Designing a minibinder against a Corynebacterium diphosphokinase

The target is 2-amino-4-hydroxy-6-hydroxymethyldihydropteridine diphosphokinase from Corynebacterium.

Target sequence: MKAVLSIGSNMDDRYALLRSAYEEFLPDLVAASSIYATPPWGVEDQDEFLNAVLIVDVDETPMELLKRGQALEQAAERKRIRRWGPRTLDVDIVCIEGVTSDDPVLTLPHPYAHERNFVLVPWLEADPDATLDGRPLSELITGTFPIVGTL

Starting binder: SRKRQEEIADLFVIMVLKAFAELGSKAKISKKDIAERKEFIKELREALDEVIDSPEELNKVMEEFAKKAEEYIKSKGVTIKIDVSKLQ

Folding the sequences together gives this model.
Amino acid sequence: MKAVLSIGSNMDDRYALLRSAYEEFLPDLVAASSIYATPPWGVEDQDEFLNAVLIVDVDETPMELLKRGQALEQAAERKRIRRWGPRTLDVDIVCIEGVTSDDPVLTLPHPYAHERNFVLVPWLEADPDATLDGRPLSELITGTFPIVGTL
Amino acid sequence: SRKRQEEIADLFVIMVLKAFAELGSKAKISKKDIAERKEFIKELREALDEVIDSPEELNKVMEEFAKKAEEYIKSKGVTIKIDVSKLQ
């Protein structure tokens, strides 16, 4: 089962948290993007968001893969420095090849991926031929959430 | 600074993991291969931790392990370059 995962982190040890996601999926990785930095939000002097895409081939069900990503998120929460801040690690299933789902627990394709440059840009790097709902990723990428660099 | 050195070390581990992903796309992956690559990453992380306070020694460890990773990948029939200079 081929799946596209989006990972992101914006606080604490965000590089180490992203590294932990790459390590978790090492047995299953068929492609991975570089790490992309997005500009800080608004006028606040915050650390940049870091995002990447992992393409995996797993022998898991969609729900098993979701739980695997949730376990990484929960491990990151235990290391959380800010009590009420955003999550320190996000792991989202963007799509699974040949699978659609209207299940509110696991909607596939991810309902907002089509408008998120921080998903689409790394995904295009990892798979230049990728499509979302039959559209090439290059057609979906906009200036709504600009990406300022790669790592 | 120590924080930046930790970030560079994590980025280097990710660079190696990306190279292993590219290798996995080009060659069949066995359970033995998975164990070898996990052990490689474990040894790399331990080596980086030992020298994390010295930027010079950190760079030496990264260059050493980049070469080891390239040799490992070549032993599987694939050539992939790992360029430490990108982590400046």

All structures and binding effects described here are computed predictions, not experimental measurements.

1. What happens on changing binder leucine 11 to tyrosine, in helix 1? Prediction: the modelled interface improves. Tyr11 keeps leucine's contacts with target Tyr15 and Leu151, reaches Ile35, and hydrogen-bonds to the Leu151 backbone, so a larger ring with a polar tip seems to suit this site. Binder Arg37 also meets target Leu26. This variant becomes the current lead.

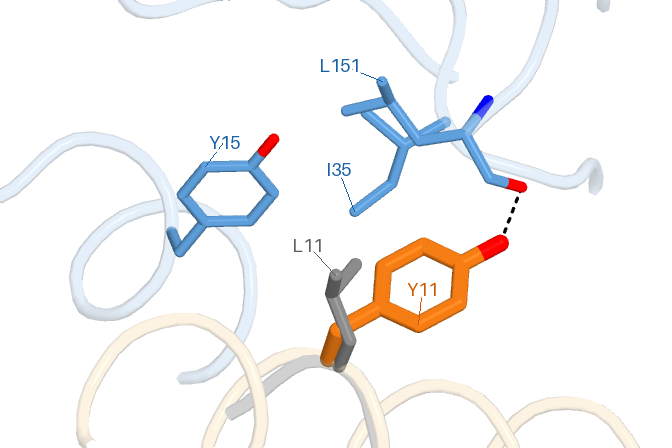
Leucine 11 (gray) to tyrosine (orange), with target Tyr15, Ile35 and Leu151 in blue. The close-ups each come from a single predicted structure, whose polar contacts are dashed; some don't hold up in repeat predictions, and the text doesn't count them.

2. What about glutamate 7 to valine with phenylalanine 20 to leucine, both in helix 1? Prediction: the calculation strongly disfavors the pair. Glu7 lay against target Tyr15 and Phe20 against Leu26. The variant cannot be placed reliably, and either substitution could be responsible.

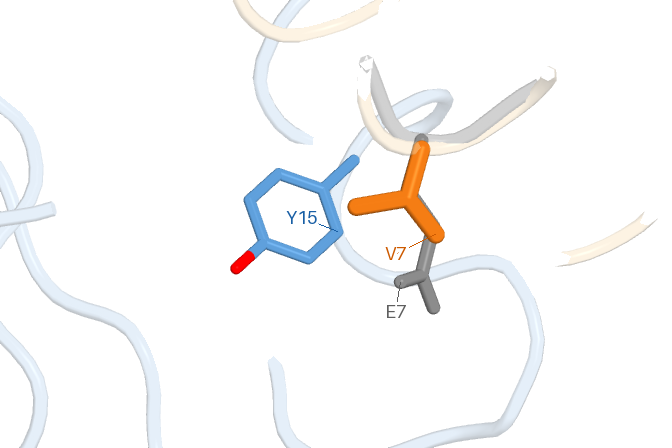
Glutamate 7 to valine, overlaid on the earlier pose beside target Tyr15.

3. How does lysine 18 to arginine, in helix 1, fare alongside serine 85 to glutamate, in a loop? Prediction: the effect is neutral, and neither is kept. Arg18 retains the salt bridge to target Glu125, adding contact with Tyr22 and hydrogen bonds to the Ala32 and Ser33 backbones. Losing the binder's Tyr11 hydrogen bond and Arg37 contact may offset this. Position 85 has no stable contact either way.

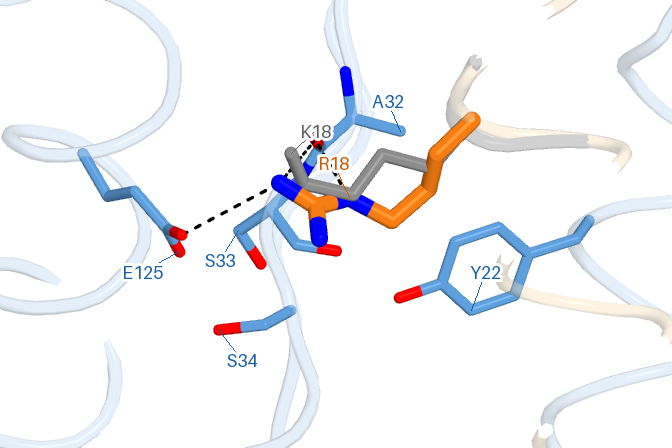
Lysine 18 to arginine, with target Tyr22, Ala32, Ser33, Ser34 and Glu125.

4. What follows from isoleucine 14 to leucine, in helix 1? Prediction: the modelled interface deteriorates sharply. Ile14 nestles among target Leu18, Arg19, Tyr22 and Ile35, whereas leucine yields no dependable binding arrangement. Since the two are isomers, side-chain shape probably matters here.

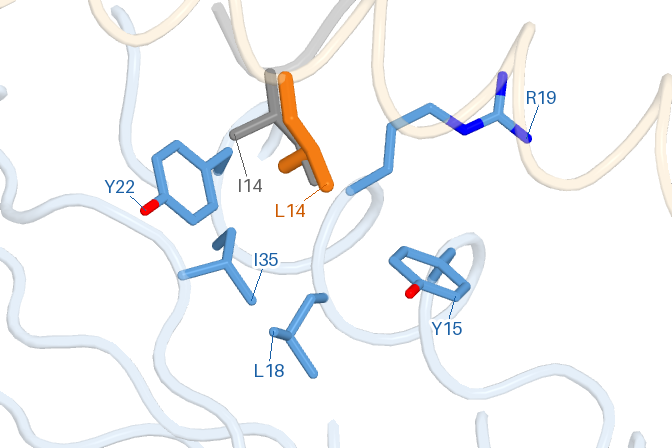
Isoleucine 14 to leucine, among target Leu18, Arg19, Tyr22 and Ile35.

5. And aspartate 10 to glutamate, in helix 1, with lysine 38 to leucine, in helix 2? Prediction: the effect is strongly negative. Asp10 touched target Tyr15, hydrogen-bonded to the Ala16 backbone and formed a salt bridge with Arg19, while Lys38 only grazed Leu26 and Pro27. The variant's placement is uncertain. A longer acid may fit poorly, though neither substitution is tested alone.

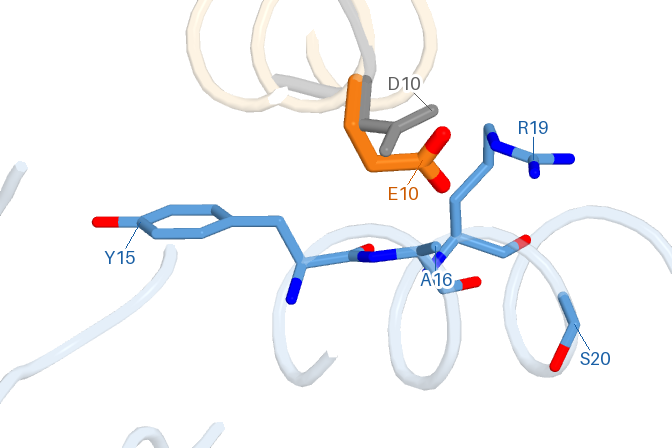
Aspartate 10 to glutamate, overlaid on the earlier pose near target Tyr15, Ala16 and Arg19.

6. What does isoleucine 14 to tyrosine do? Prediction: it is highly deleterious. Isoleucine's packing around target Tyr22 and Ile35 gives way to an unreliable model. The ring may be too bulky for a site that also rejects leucine's branching.

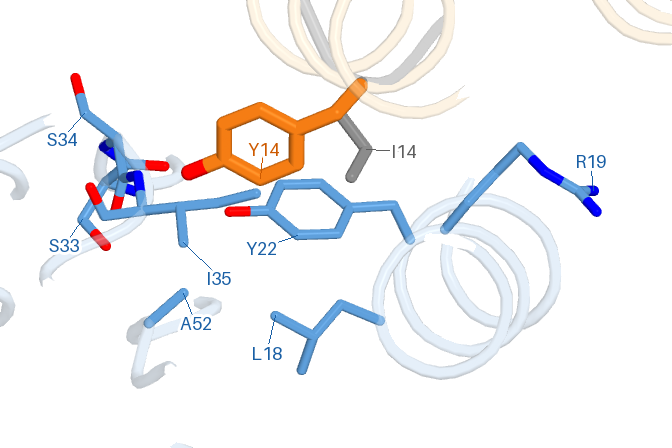
Isoleucine 14 to tyrosine, overlaid on the earlier pose near target Arg19, Tyr22 and Ile35.

7. How about isoleucine 34 to lysine, in helix 2? Prediction: the variant is inferior by the score. Lys34 still rests on target Pro27 and adds a hydrogen bond to its backbone, so the contacts alone do not explain the decline.

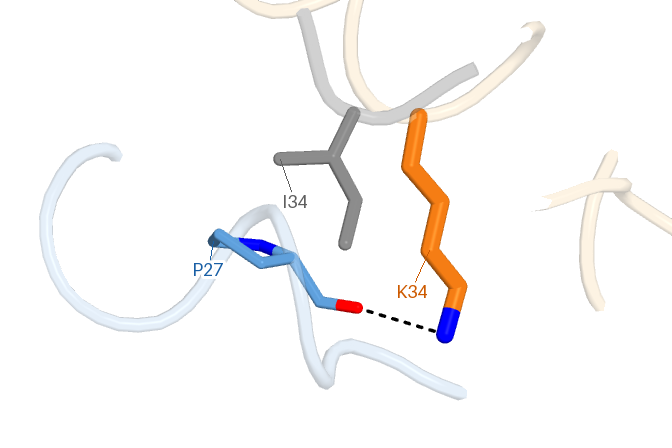
Isoleucine 34 to lysine, beside target Pro27.

8. What comes of valine 13 to tryptophan, in helix 1, with isoleucine 34 to phenylalanine? Prediction: the pair is heavily disfavored by the calculation. Val13 contacted target Arg19 and Ile34 contacted Pro27, but no trustworthy complex now emerges. Either aromatic ring might crowd its site.

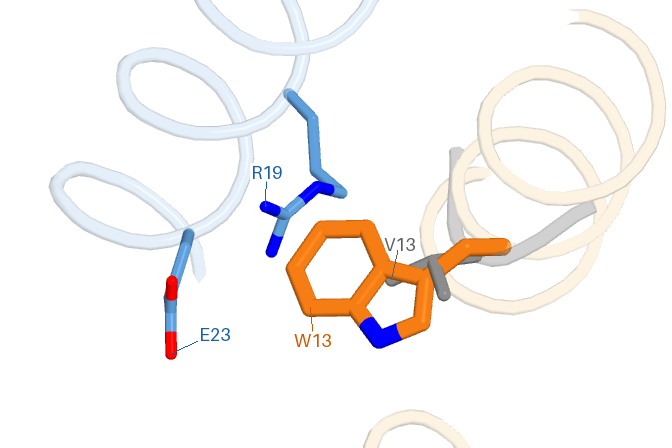
Valine 13 to tryptophan, with target Arg19 and Glu23.

9. What about phenylalanine 20 to methionine with isoleucine 41 to leucine, the latter in helix 2? Prediction: the pair is neutral, and the current lead stands. Met20 preserves the contact with target Leu26, suggesting that another hydrophobic residue can serve. Position 41 leaves target Glu23 and merely brushes Leu26.

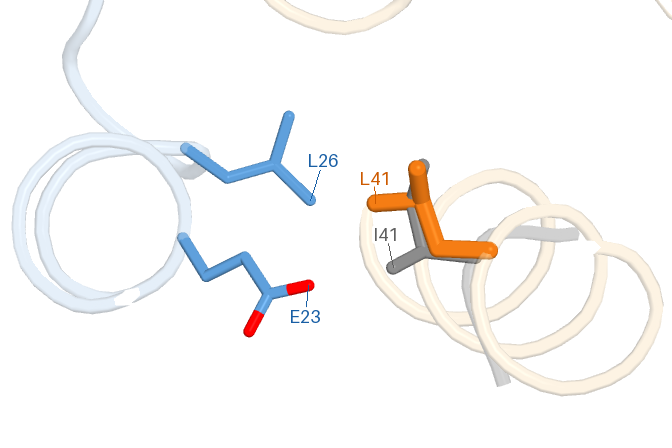
Isoleucine 41 to leucine, with target Glu23 and Leu26.

10. How does valine 13 to threonine fare with lysine 18 to arginine? Prediction: the effect is positive, and both join the current lead. Thr13 keeps valine's contact with target Arg19, while Arg18 again adds Tyr22 packing and backbone hydrogen bonds to Ala32 and Ser33. Binder Arg45 gains contact with target Arg19; the Tyr11 hydrogen bond, the Arg37 contact and Ile14's contact with target Leu18 disappear. Threonine's hydroxyl may suit its charged neighbor, but neither substitution is isolated.

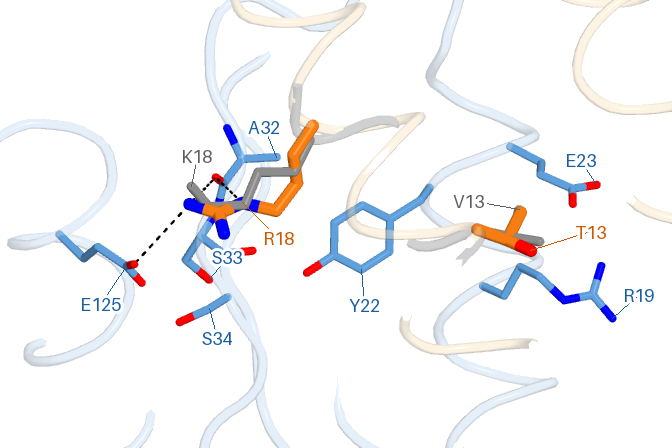
Valine 13 to threonine and lysine 18 to arginine, with target Arg19, Tyr22, Ala32, Ser33 and Glu125.

11. What follows from arginine 18 to tyrosine? Prediction: the modelled interface deteriorates greatly. Tyr18 still lies along target Ala32 to Ser34, but loses the backbone hydrogen bonds and Tyr22 contact, and a hydrogen bond replaces the Glu125 salt bridge. Binder Asp10 also loses its bond to target Ala16. Positive charge, shared by lysine and arginine, appears important.

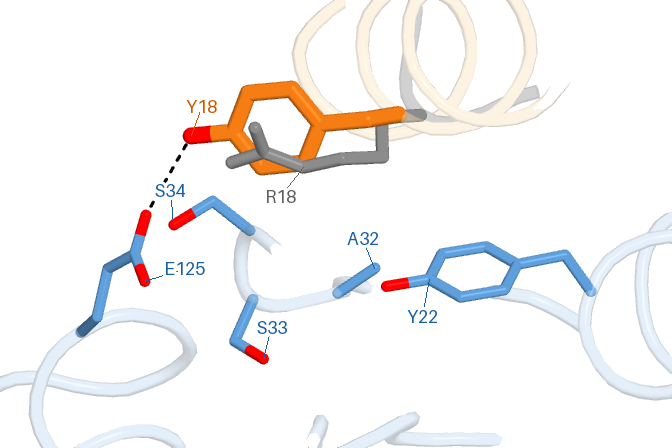
Arginine 18 to tyrosine, with target Tyr22, Ala32, Ser33, Ser34 and Glu125.

12. What does serine 25 to tryptophan do in helix 1? Prediction: it is neutral and is not retained. Trp25 settles against target Val30, which serine only skimmed. At target Leu26, binder Arg37 gains contact as Phe20 loses it, perhaps leaving little net benefit.

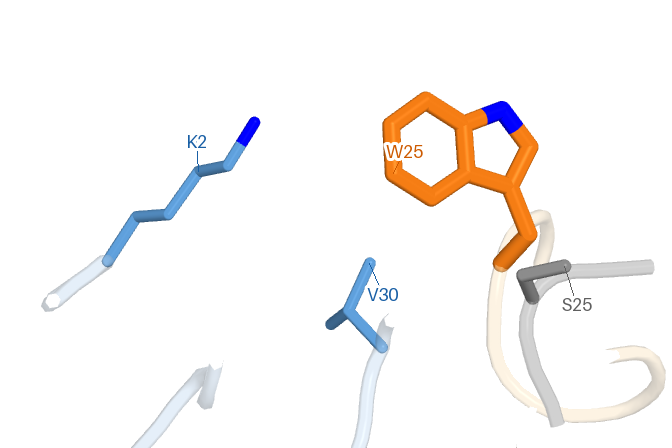
Serine 25 to tryptophan, with target Lys2 and Val30.

13. And phenylalanine 20 to asparagine with leucine 87 to valine, the latter in a loop? Prediction: the variant is far inferior by the score. Phe20 covered target Leu26 and Leu87 lightly touched Leu151; the new contacts cannot be assigned with confidence. Polar asparagine may be a poor partner for Leu26, but Val87 could also contribute.

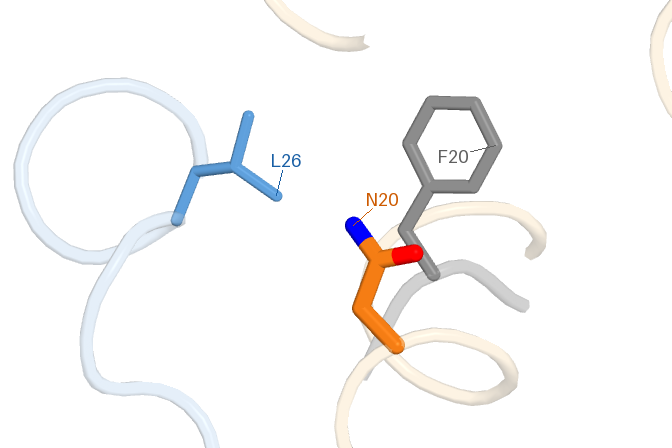
Phenylalanine 20 to asparagine, overlaid on the earlier pose beside target Leu26.

14. What comes of aspartate 10 to phenylalanine with lysine 38 to methionine? Prediction: the pair is strongly deleterious, with no reliable docking. Phenylalanine cannot reproduce aspartate's polar bonds to target Ala16 and Arg19. That is a plausible cause, although the more peripheral Lys38 changes too.

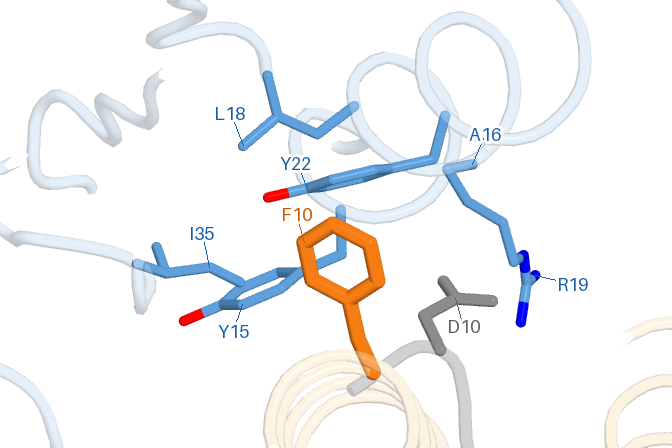
Aspartate 10 to phenylalanine, near target Tyr15, Ala16 and Arg19.

15. How about leucine 87 to alanine? Prediction: the effect is negative. The glancing contact with target Leu151 vanishes, yet binder Tyr11 and Arg18 gain hydrogen bonds and Ile14 regains target Leu18. These contacts do not readily explain the result; Leu87 might support the binder's own fold.

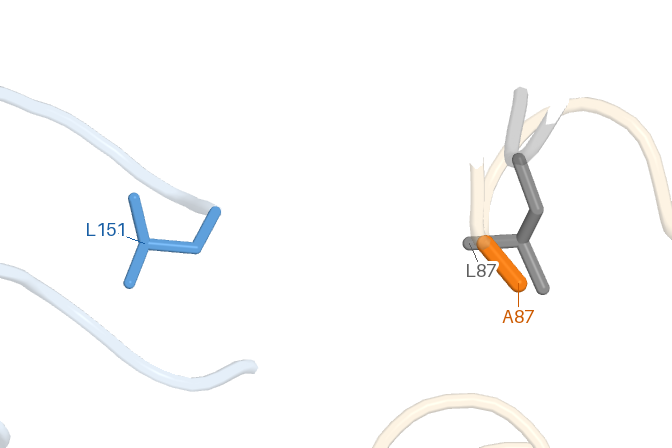
Leucine 87 to alanine, near target Leu151.

16. What happens with glycine 24 to glutamine, in helix 1? Prediction: the calculation favors it, and it joins the current lead. Glycine made no lasting contact, whereas Gln24 hydrogen-bonds to the backbones of target Leu26 and Leu29, probably anchoring this end of the helix. Binder Lys38 also settles against target Pro27.

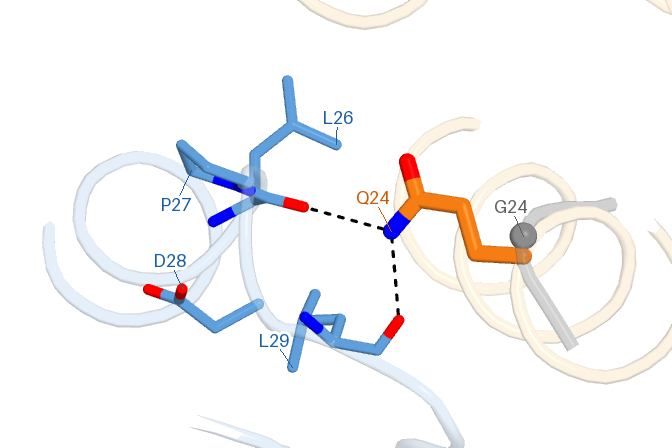
Glycine 24 to glutamine, with target Leu26, Pro27, Asp28 and Leu29.

17. With Gln24 in place, how does arginine 18 to tyrosine fare? Prediction: the effect is again strongly negative, so arginine stays. Tyr18 hydrogen-bonds to target Glu125 but forfeits the salt bridge, the backbone bonds and the Tyr22 contact. New packing between binder Tyr11 and target Thr150 evidently does not compensate.

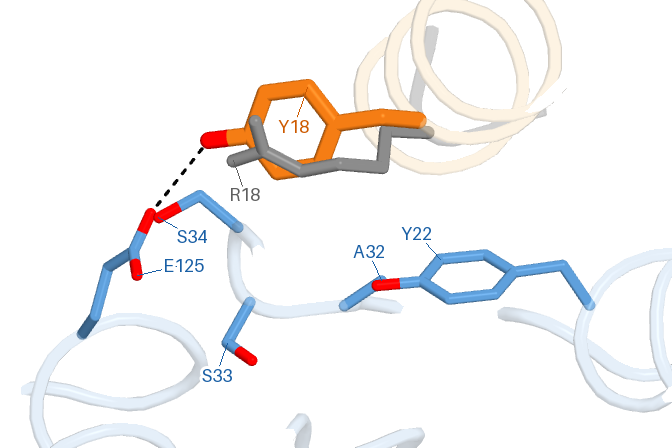
Arginine 18 to tyrosine, beside target Tyr22, Ala32, Ser33, Ser34 and Glu125.

The best design is variant 16, which carries Tyr11, Thr13, Arg18 and Gln24. It is far superior to the start by the score, and its interface is predicted with confidence.

Final binder: SRKRQEEIADYFTIMVLRAFAELQSKAKISKKDIAERKEFIKELREALDEVIDSPEELNKVMEEFAKKAEEYIKSKGVTIKIDVSKLQ

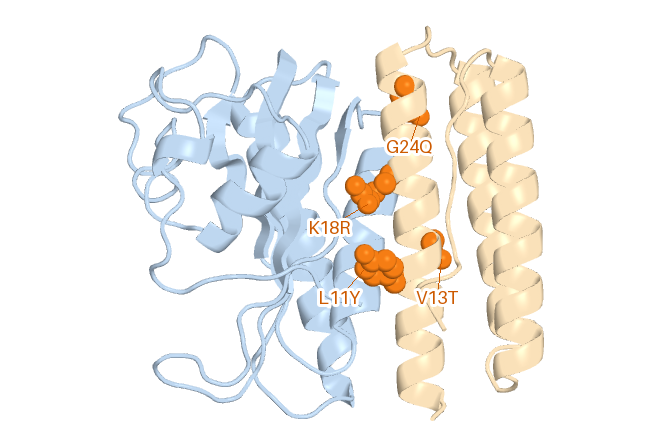
The final complex, with the target pale blue, the binder pale orange and substituted side chains as orange spheres.

The predictions favor an interface carried by binder helix 1. They prefer tyrosine at 11, against target Tyr15, Ile35 and Leu151, and isoleucine at 14, against Arg19, Tyr22 and Ile35. Position 20 appears to need a hydrophobic side chain over target Leu26. Binder Leu17 and Ala21 add packing, and Lys3 pairs with target Asp12, though these are never varied.

The favored polar anchors are aspartate at 10 for target Ala16 and Arg19, a positive residue at 18 for Glu125, and glutamine at 24 for the Leu26 and Leu29 backbones. Compact threonine at 13 is favored together with Arg18.

The calculations argue against leucine or tyrosine at binder position 14, tyrosine at 18, lysine at 34 and alanine at 87. Replacing Asp10, putting aromatic rings at 13 and 34, and making position 20 polar also look unfavorable, though that evidence comes only from paired substitutions.